# Designing a minibinder against YecD

A tryptophan sits in a loop of the bacterial isochorismatase family protein YecD, offering both a broad aromatic face and a hydrogen-bonding ring nitrogen. The site around it is mostly loops, plus a short stretch of helix, and the binder is a 63-residue helical miniprotein. All structures here are computed, and every change in binding is a model's judgment of the interface rather than a measurement.

Target sequence: MALTTLDAKTALVVIDLQQGIVALPTAHPTSEVVKRSVDLINAFRRHGLPVVLVNVAGGAPGRAEQSRPAGDFPAGFADLVPELNQQPSDHLVTKRTWGAFTNTDLEAYLRKQGVTQVVLVGVATSIGVESTARFAQELGFNITFAVDAMTDMNADAHTNSVTRIFPRLGETGSTQDVLDLLETSRA

Starting binder: VTDDERRERRRRLRRRLREYIEFMKRFAKKNGDTVDDDDVVSFARWVFFYFMDDDDDELLRRR

Structure prediction before any mutation:
């Protein structure tokens, strides 16, 4: 893992740290993912950098082998976990697909803020995090992954994303690497 | 993998699935949801299997 740069205008994008998802039995404890994400959230707020909190409240409409049941999501499934301590300065995105860009205001928001780089954390590494990263790369954003602030229900899927996909899309590092670079780049 | 290892994996997955279903039922009611428990169970099973990339067909068979 080699983190080299945080752009002057970088945004933290937190994927799906919500009640219905953090309760799933993941490969790494979601309590640690949430804790590390909160550290990054607080650091980005302190430096006046954008924080985007994403939740999912739907799925793509197409056929799949794992068919989605009819009806609305149960109440509370999409609620962000309280540890994120959402603030008025945060930007909220609700997605209805794997990635956070599709049919949302995320790109427009990031462009309006002058953002050139996103830092990604959250759940699940190979699904919402990776899909968001792939679209961000095609849209021309620099991408940084805090990989210890991510998890997946499938450990092999997480490892594949982190080692085989993310290095082709951007730079990987730890939460602490991002925090350290944030401090040194803002001196 | 041995037959004993497969049996233990299935027991663990069934326990985790049951725990997740109970969480979803309790949490939906706490948030004032009036949907049928059967609908919550169907949704919880879908979410669990959707995120679970697991070849253990015993839990995934017929539903």
């Amino acid at each position: 893992m080699a983190l080299t740069t945080l752009d002057a205008k970088t945004a933290l994008v937190v994927i799906d740290l919500q009640q219905g998802i953090v309760a799933l039995p993941t490969a790494h404890p979601t309590s640690e993912v949430v804790k590390r994400s909160v550290d990054l959230i607080n650091a980005f707020r302190r430096h006046g950098l954008p924080v985007v909190l994403v939740n999912v409240a739907g799925g793509a409409p197409g056929r799949a082998e794992q068919s989605r049941p009819a009806g609305d999501f149960p109440a509370g499934f999409a609620d962000l976990v309280p540890e994120l301590n959402q603030q008025p300065s945060d930007h909220l995105v609700t997605k209805r697909t794997w990635g956070a860009f599709t049919n949302t205001d995320l790109e427009a928001y990031l462009r309006k803020q002058g953002v050139t780089q996103v830092v990604l954390v959250g759940v699940a590494t190979s699904i919402g995090v990776e899909s968001t990263a792939r679209f961000a790369q095609e849209l021309g954003f620099n991408i940084t992954f805090a990989v210890d602030a991510m998890t997946d229900m499938n450990a092999d899927a997480h490892t594949n994303s982190v080692t085989r996909i993310f290095p082709r899309l951007g730079e990987t590092g730890s939460t602490q690497d991002v925090l350290d670079l944030l401090e040194t780049s803002r001196a | 993998v041995t037959d004993d290892e497969r049996r233990e994996r299935r027991r663990r997955l069934r326990r985790r699935l049951r725990e997740y279903i109970e969480f979803m039922k309790r949490f939906a009611k706490k948030n004032g949801d009036t949907v049928d428990d059967d609908d919550v169970v169907s949704f919880a099973r879908w979410v669990f299997f959707y995120f679970m990339d697991d070849d253990d067909d015993e839990l995934l068979r017929r539903r």

Each trial edits the incumbent, meaning the best design so far, and is compared with it. Edits are always in the binder.

## Trial 1: Met24Asn, Asn31Gln, Tyr50Phe

With Met24Asn, Asn31Gln and Tyr50Phe, computed binding drops sharply, and the starting design stays. The model cannot place this variant reliably, so only the old contacts are informative. In the binder's first helix, Met24 lies against target Pro74 and Phe77, and Asn31 against Ala75. In its second, Tyr50 touches and hydrogen-bonds to target Trp98. Losing nonpolar bulk at 24 or the hydroxyl at 50 could each hurt.

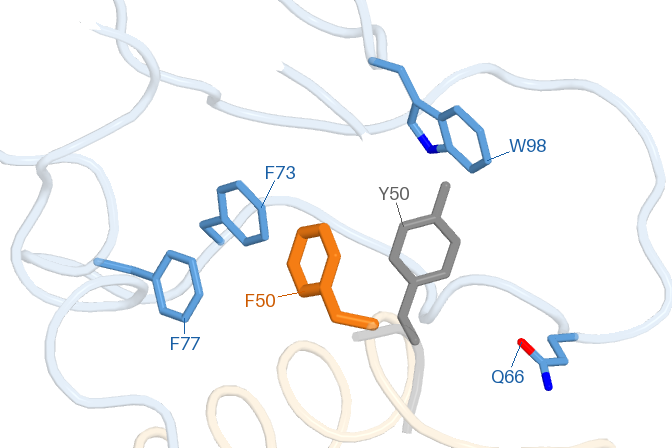
Tyr50Phe near target Gln66 and Trp98, with the old side chain gray, the new one orange and target residues blue. Only one of the repeated predictions is pictured each time, with dashes for its possible hydrogen bonds; the text follows the consensus of the predictions, so the two can differ.

## Trial 2: Phe27Leu, Phe48Met, Met52Ser

Phe27Leu, Phe48Met and Met52Ser together are computed to be favorable and give a new incumbent. Leu27, in the first helix, keeps the contacts with target Gln19 and Gly76, so a ring seems unnecessary there. In the second helix, Met48 still reaches target Pro25 and Met153, while the small Ser52 only grazes Met153. These similar contacts don't explain the gain.

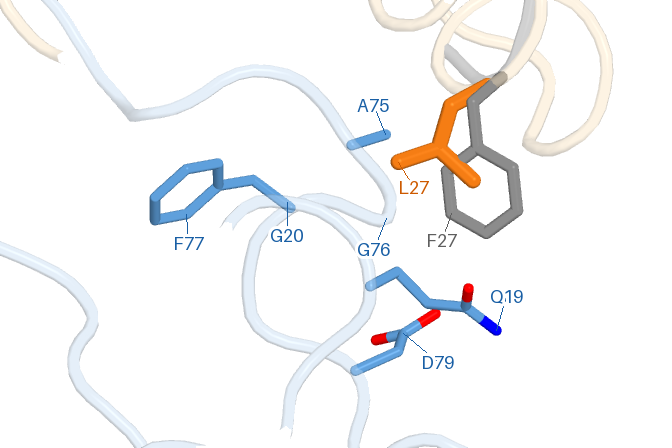
Phe27Leu beside target Gln19 and Gly76.

## Trial 3: Met48Phe

Reverting with Met48Phe raises computed binding, so the incumbent now carries just Leu27 and Ser52 as changes. Both side chains touch target Pro25 and Met153, but a rigid, flat ring may fill that space better than a flexible chain. Binder Phe49 also regains a backbone hydrogen bond to target Gln66. The previous gain apparently came despite Met48.

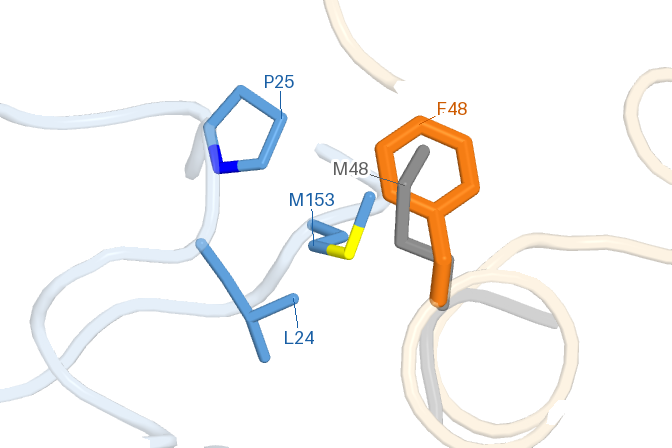
Met48Phe with target Leu24, Pro25 and Met153.

## Trial 4: Phe48Leu, Tyr50Gln, Phe51Met

Phe48Leu, Tyr50Gln and Phe51Met make the design less likely to bind, by the model, and are dropped. All three remove rings from the second helix. Leu48 merely brushes target Leu24, Gln50 loses Trp98, and Met51 keeps Leu24 and Met153 but gives up Ile21, Ala124 and Ile127. The blame cannot be apportioned.

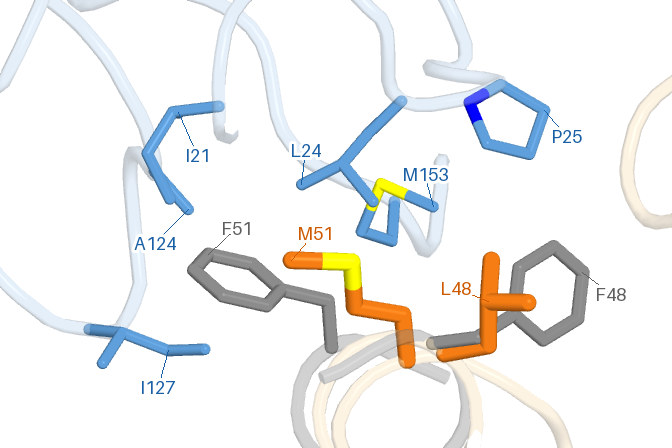
Phe51Met and Phe48Leu among target Leu24, Pro25, Ile127 and Met153.

## Trial 5: Thr2Ser, Arg12Glu, Arg45Ile

Computed binding holds level with Thr2Ser, Arg12Glu and Arg45Ile, and the incumbent stays. These positions, in the opening loop, first helix and second helix respectively, make no lasting target contact before or after. That probably explains why even a charge reversal passes unnoticed.

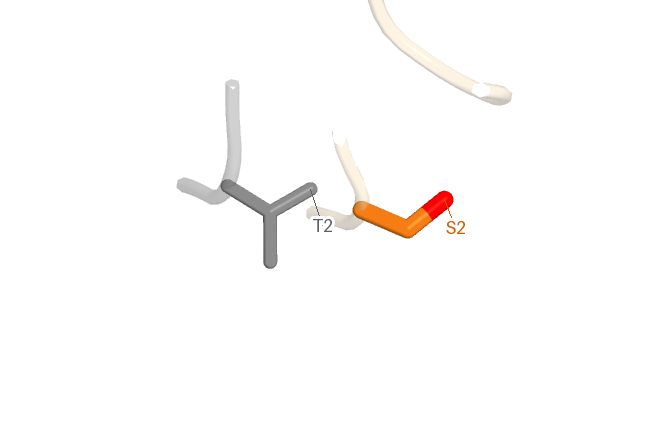
Thr2Ser, with no target residue near enough to draw.

## Trial 6: Phe48Val

Phe48Val alone lowers computed binding and is not kept. Valine still touches target Met153 but loses Pro25, and binder Phe49 loses its backbone hydrogen bond to target Gln66. The short, branched side chain seems unable to span the gap, and it also suits a helix less well.

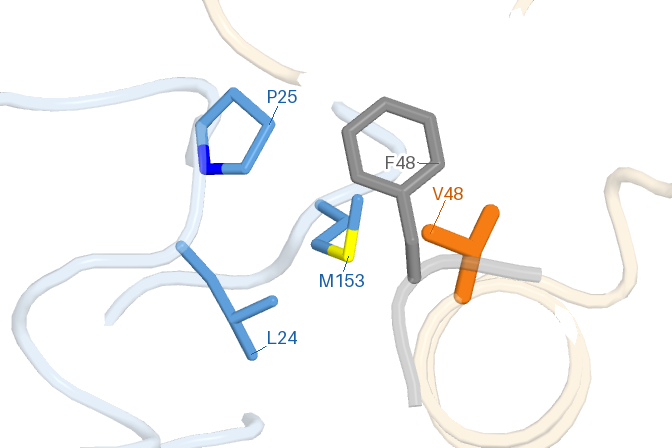
Phe48Val with target Leu24, Pro25 and Met153.

## Trial 7: Phe48Val, Tyr50Phe, Asp53Thr

The set Phe48Val, Tyr50Phe and Asp53Thr is computed to be unfavorable, leaving the incumbent in place. Val48 again misses target Pro25. Phe50 rests on target Trp98 without the hydrogen bond, while Thr53, in the loop after the second helix, preserves a hydrogen bond to target Asn154. Val48 is costly by itself, so this says little about its companions.

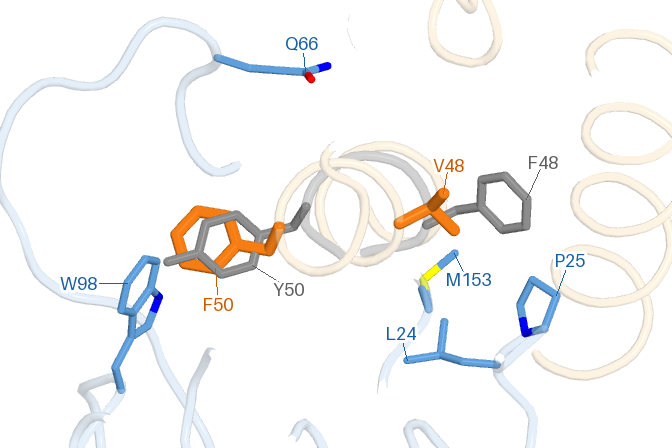
Tyr50Phe and Phe48Val with target Pro25, Trp98 and Met153.

## Trial 8: Ala28Tyr, Tyr50Phe, Ser52Thr

Computed binding goes down with Ala28Tyr, Tyr50Phe and Ser52Thr, so none is retained. Each adds nonpolar contact with the target: Tyr28, in the first helix, with Pro74, Phe50 with Ile127, and Thr52 with Met153. However, the hydrogen bonds from binder position 50 to Trp98 and from binder Phe49 to Gln66 disappear. Extra contact may not make up for them.

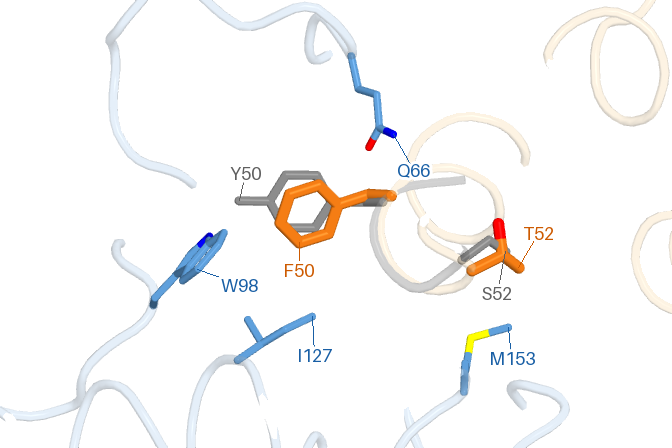
Tyr50Phe and Ser52Thr near target Trp98, Ile127 and Met153.

## Trial 9: Val35Lys, Phe51Met, Asp55Pro

Val35Lys, Phe51Met and Asp55Pro make binding more likely, by the model, and all three enter the incumbent. From the loop between the first two helices, Lys35 reaches target Pro74, which valine did not, plausibly using its long hydrocarbon stem. Met51 loses target Ile21 and Ala124 but holds Leu24, Ile127 and Met153, a greasy patch suited to its flexible chain.

Pro55 stays clear of the target, though it might steady the start of the third helix, and the backbone of binder Asp53 gains a hydrogen bond to target Asn154. No single edit can claim the credit, but Met51, also present in trial 4, is evidently tolerable.

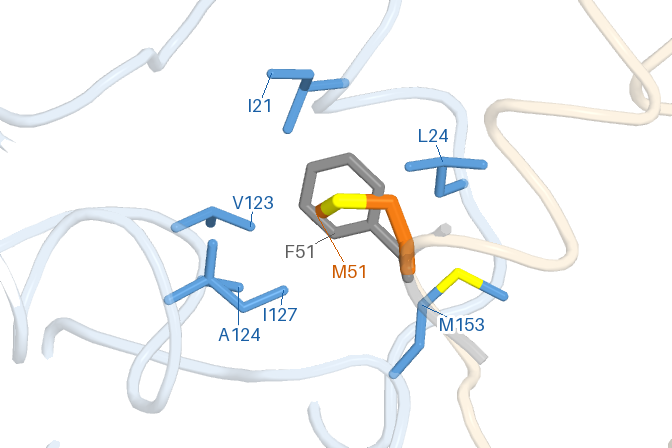
Phe51Met among target Ile21, Leu24, Ala124, Ile127 and Met153.

## Trial 10: Phe48Met, Tyr50Asp, Glu58Leu

Phe48Met, Tyr50Asp and Glu58Leu bring computed binding down and are discarded. Met48 keeps target Pro25 but loses Met153. Asp50 gives up tyrosine's contacts with target Gln66 and Trp98 and puts a charge near the nonpolar Ile127, probably a poor exchange. Position 58, in the third helix, stays off the target.

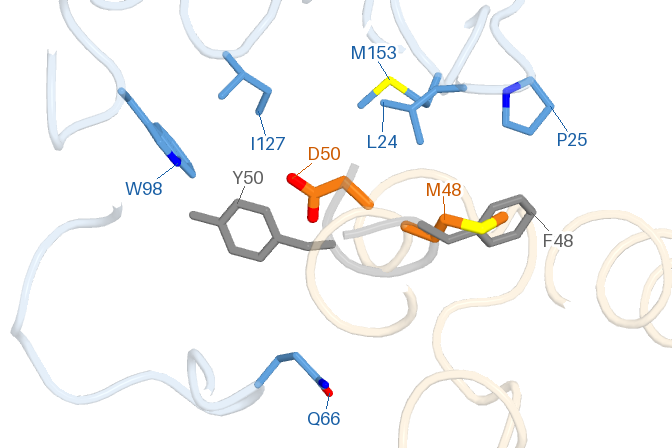
Phe48Met and Tyr50Asp with target Pro25, Trp98, Ile127 and Met153.

## Trial 11: Phe48Leu

On its own, Phe48Leu is computed to be unfavorable, and phenylalanine stays. Leucine holds target Pro25 and loses Met153, the reverse of valine, while binder Asp53 loses its backbone bond to target Asn154. Hydrophobicity alone seems insufficient here: size and shape appear to matter too.

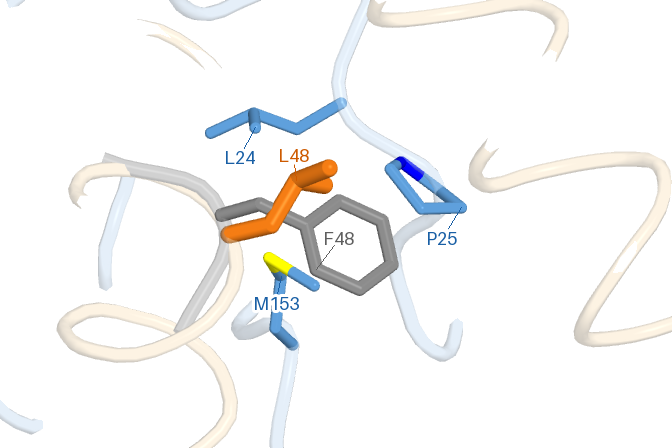
Phe48Leu with target Leu24, Pro25 and Met153.

## Trial 12: Tyr20Met, Trp46Gln, Ser52His

Tyr20Met, Trp46Gln and Ser52His send computed binding far down, and the incumbent stands. In the first helix, Met20 keeps target Leu24 but loses Ala23 and tyrosine's hydrogen bond to the Gly20 backbone. In the second, Trp46 lies along target Ser67, Arg68 and Pro69 and hydrogen-bonds to the backbone of Gln66 and Ser67. Gln46 retains only Pro69, with a new bond to the Ala70 backbone, and His52 just skims target Gln66 and Met153. Removing two large, hydrogen-bonding aromatics is the likeliest cause.

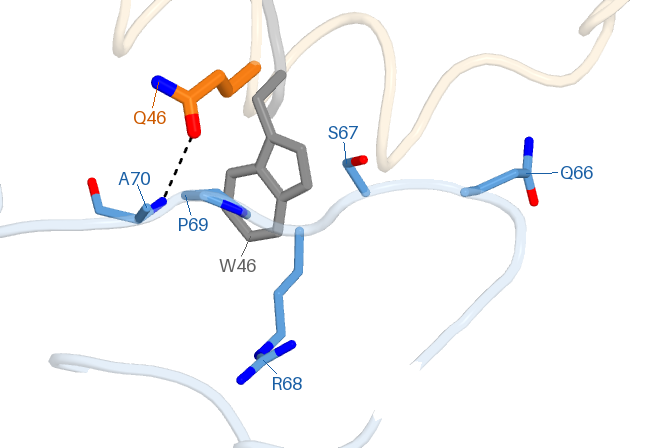
Trp46Gln along the target loop from Gln66 to Ala70.

## Trial 13: Lys35Gln, Phe48Met, Tyr50Gln

By the model, Lys35Gln, Phe48Met and Tyr50Gln leave the design less likely to bind, so they are set aside. Gln35 trades target Pro74 for a hydrogen bond to the Asp72 backbone. Met48 touches both usual partners, but was already second to phenylalanine in trial 3. Gln50 hardly reaches target Trp98, suggesting that a polar group cannot stand in for tyrosine without the ring.

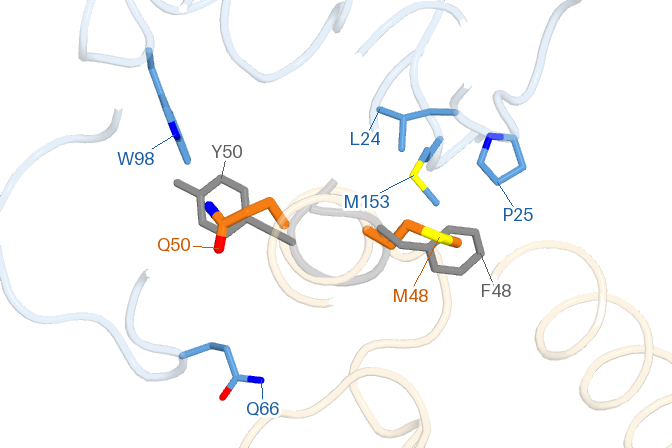
Phe48Met and Tyr50Gln with target Pro25, Gln66, Trp98 and Met153.

## Trial 14: Ser42Thr, Tyr50Arg, Met51Ala

Computed binding falls with Ser42Thr, Tyr50Arg and Met51Ala, and none carries forward. Thr42, in the second helix, sits more firmly on target Pro69. Arg50 hydrogen-bonds to the target Gln66 backbone but abandons Trp98, and Ala51 loses Leu24 and Ile127. Uncovering those nonpolar surfaces probably outweighs the gains.

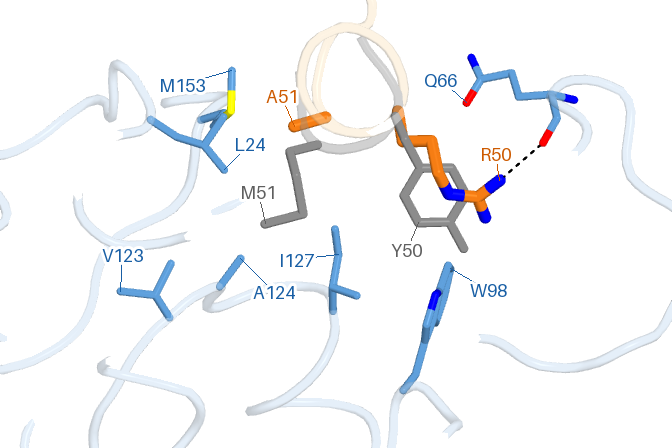
Met51Ala and Tyr50Arg near target Leu24, Gln66, Trp98 and Ile127.

## Trial 15: Glu58Leu

Glu58Leu leaves computed binding essentially unchanged and is not adopted. Glutamate has no stable target contact, and leucine only glances off target Gln66. This suggests that the loss in trial 10 came from positions 48 and 50.

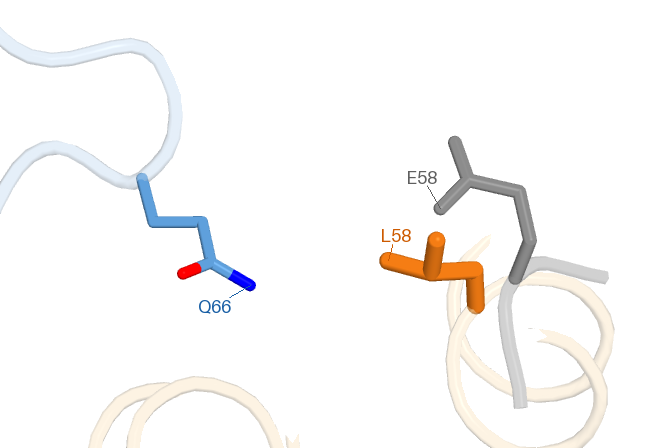
Glu58Leu near target Gln66.

## Trial 16: Phe43His, Phe49His, Ser52Thr

Phe43His, Phe49His and Ser52Thr, all in the second helix, are computed to be unfavorable and are not kept. His43 holds target Phe73 and Pro74 and adds hydrogen bonds to the backbone of Ala70 and Asp72, but loses Phe77. His49 hydrogen-bonds to target Gln66, which phenylalanine only brushed. Thr52 loosens contact with target Met153, and binder Phe48 loses that residue altogether. The new polar bonds may not repay the lost nonpolar contact.

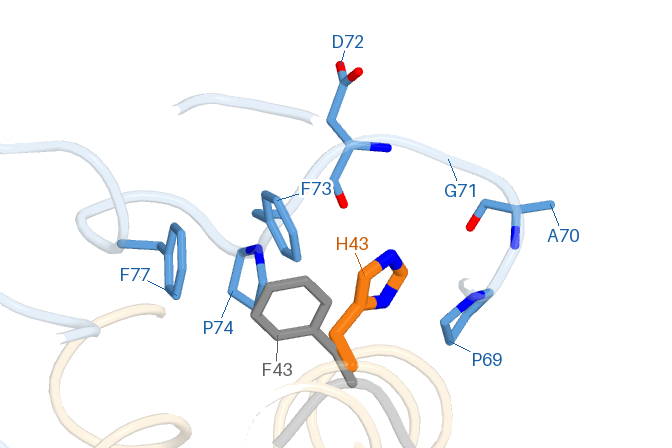
Phe43His with target Ala70, Asp72, Phe73, Pro74 and Phe77.

## What this target wants from a binder

The best design comes from trial 9 and carries Phe27Leu, Val35Lys, Phe51Met, Met52Ser and Asp55Pro. Its predicted binding is far better than the start's, and the model is confident in its interface.

Final binder: VTDDERRERRRRLRRRLREYIEFMKRLAKKNGDTKDDDDVVSFARWVFFYMSDDPDDELLRRR

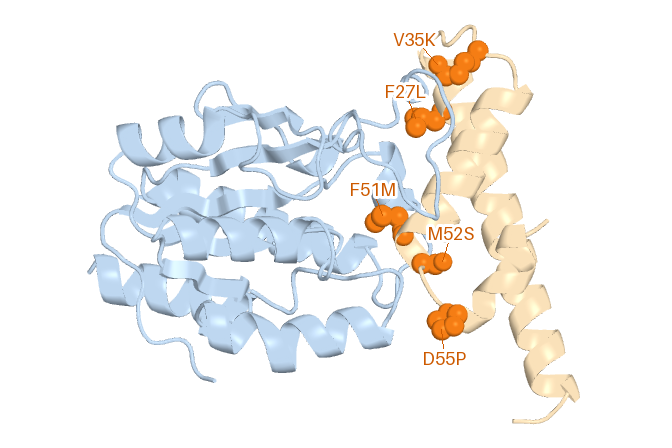
The final complex, with the target pale blue, the binder pale orange and side chains changed from the start as orange spheres.

The predictions most clearly favor phenylalanine at binder position 48, bridging target Pro25 and Met153; methionine, valine and leucine each do worse as the only difference. Evidence from grouped edits favors aromatics that also hydrogen-bond: binder Tyr50 at target Trp98, Trp46 along the Gln66 to Pro69 loop, and Tyr20 at the Gly20 backbone.

The favored design also keeps nonpolar Met24 and Phe43 against target Pro74 and Phe77, and a sizeable hydrophobic residue at 51 against Leu24, Ile127 and Met153. Leu27, Lys35, Ser52 and Pro55 belong to it, though their separate contributions are unknown. The predictions argue against shrinking the central side chains or trading their nonpolar contact for new polar bonds, and show little to gain from the edits tried at 2, 12, 45 and 58.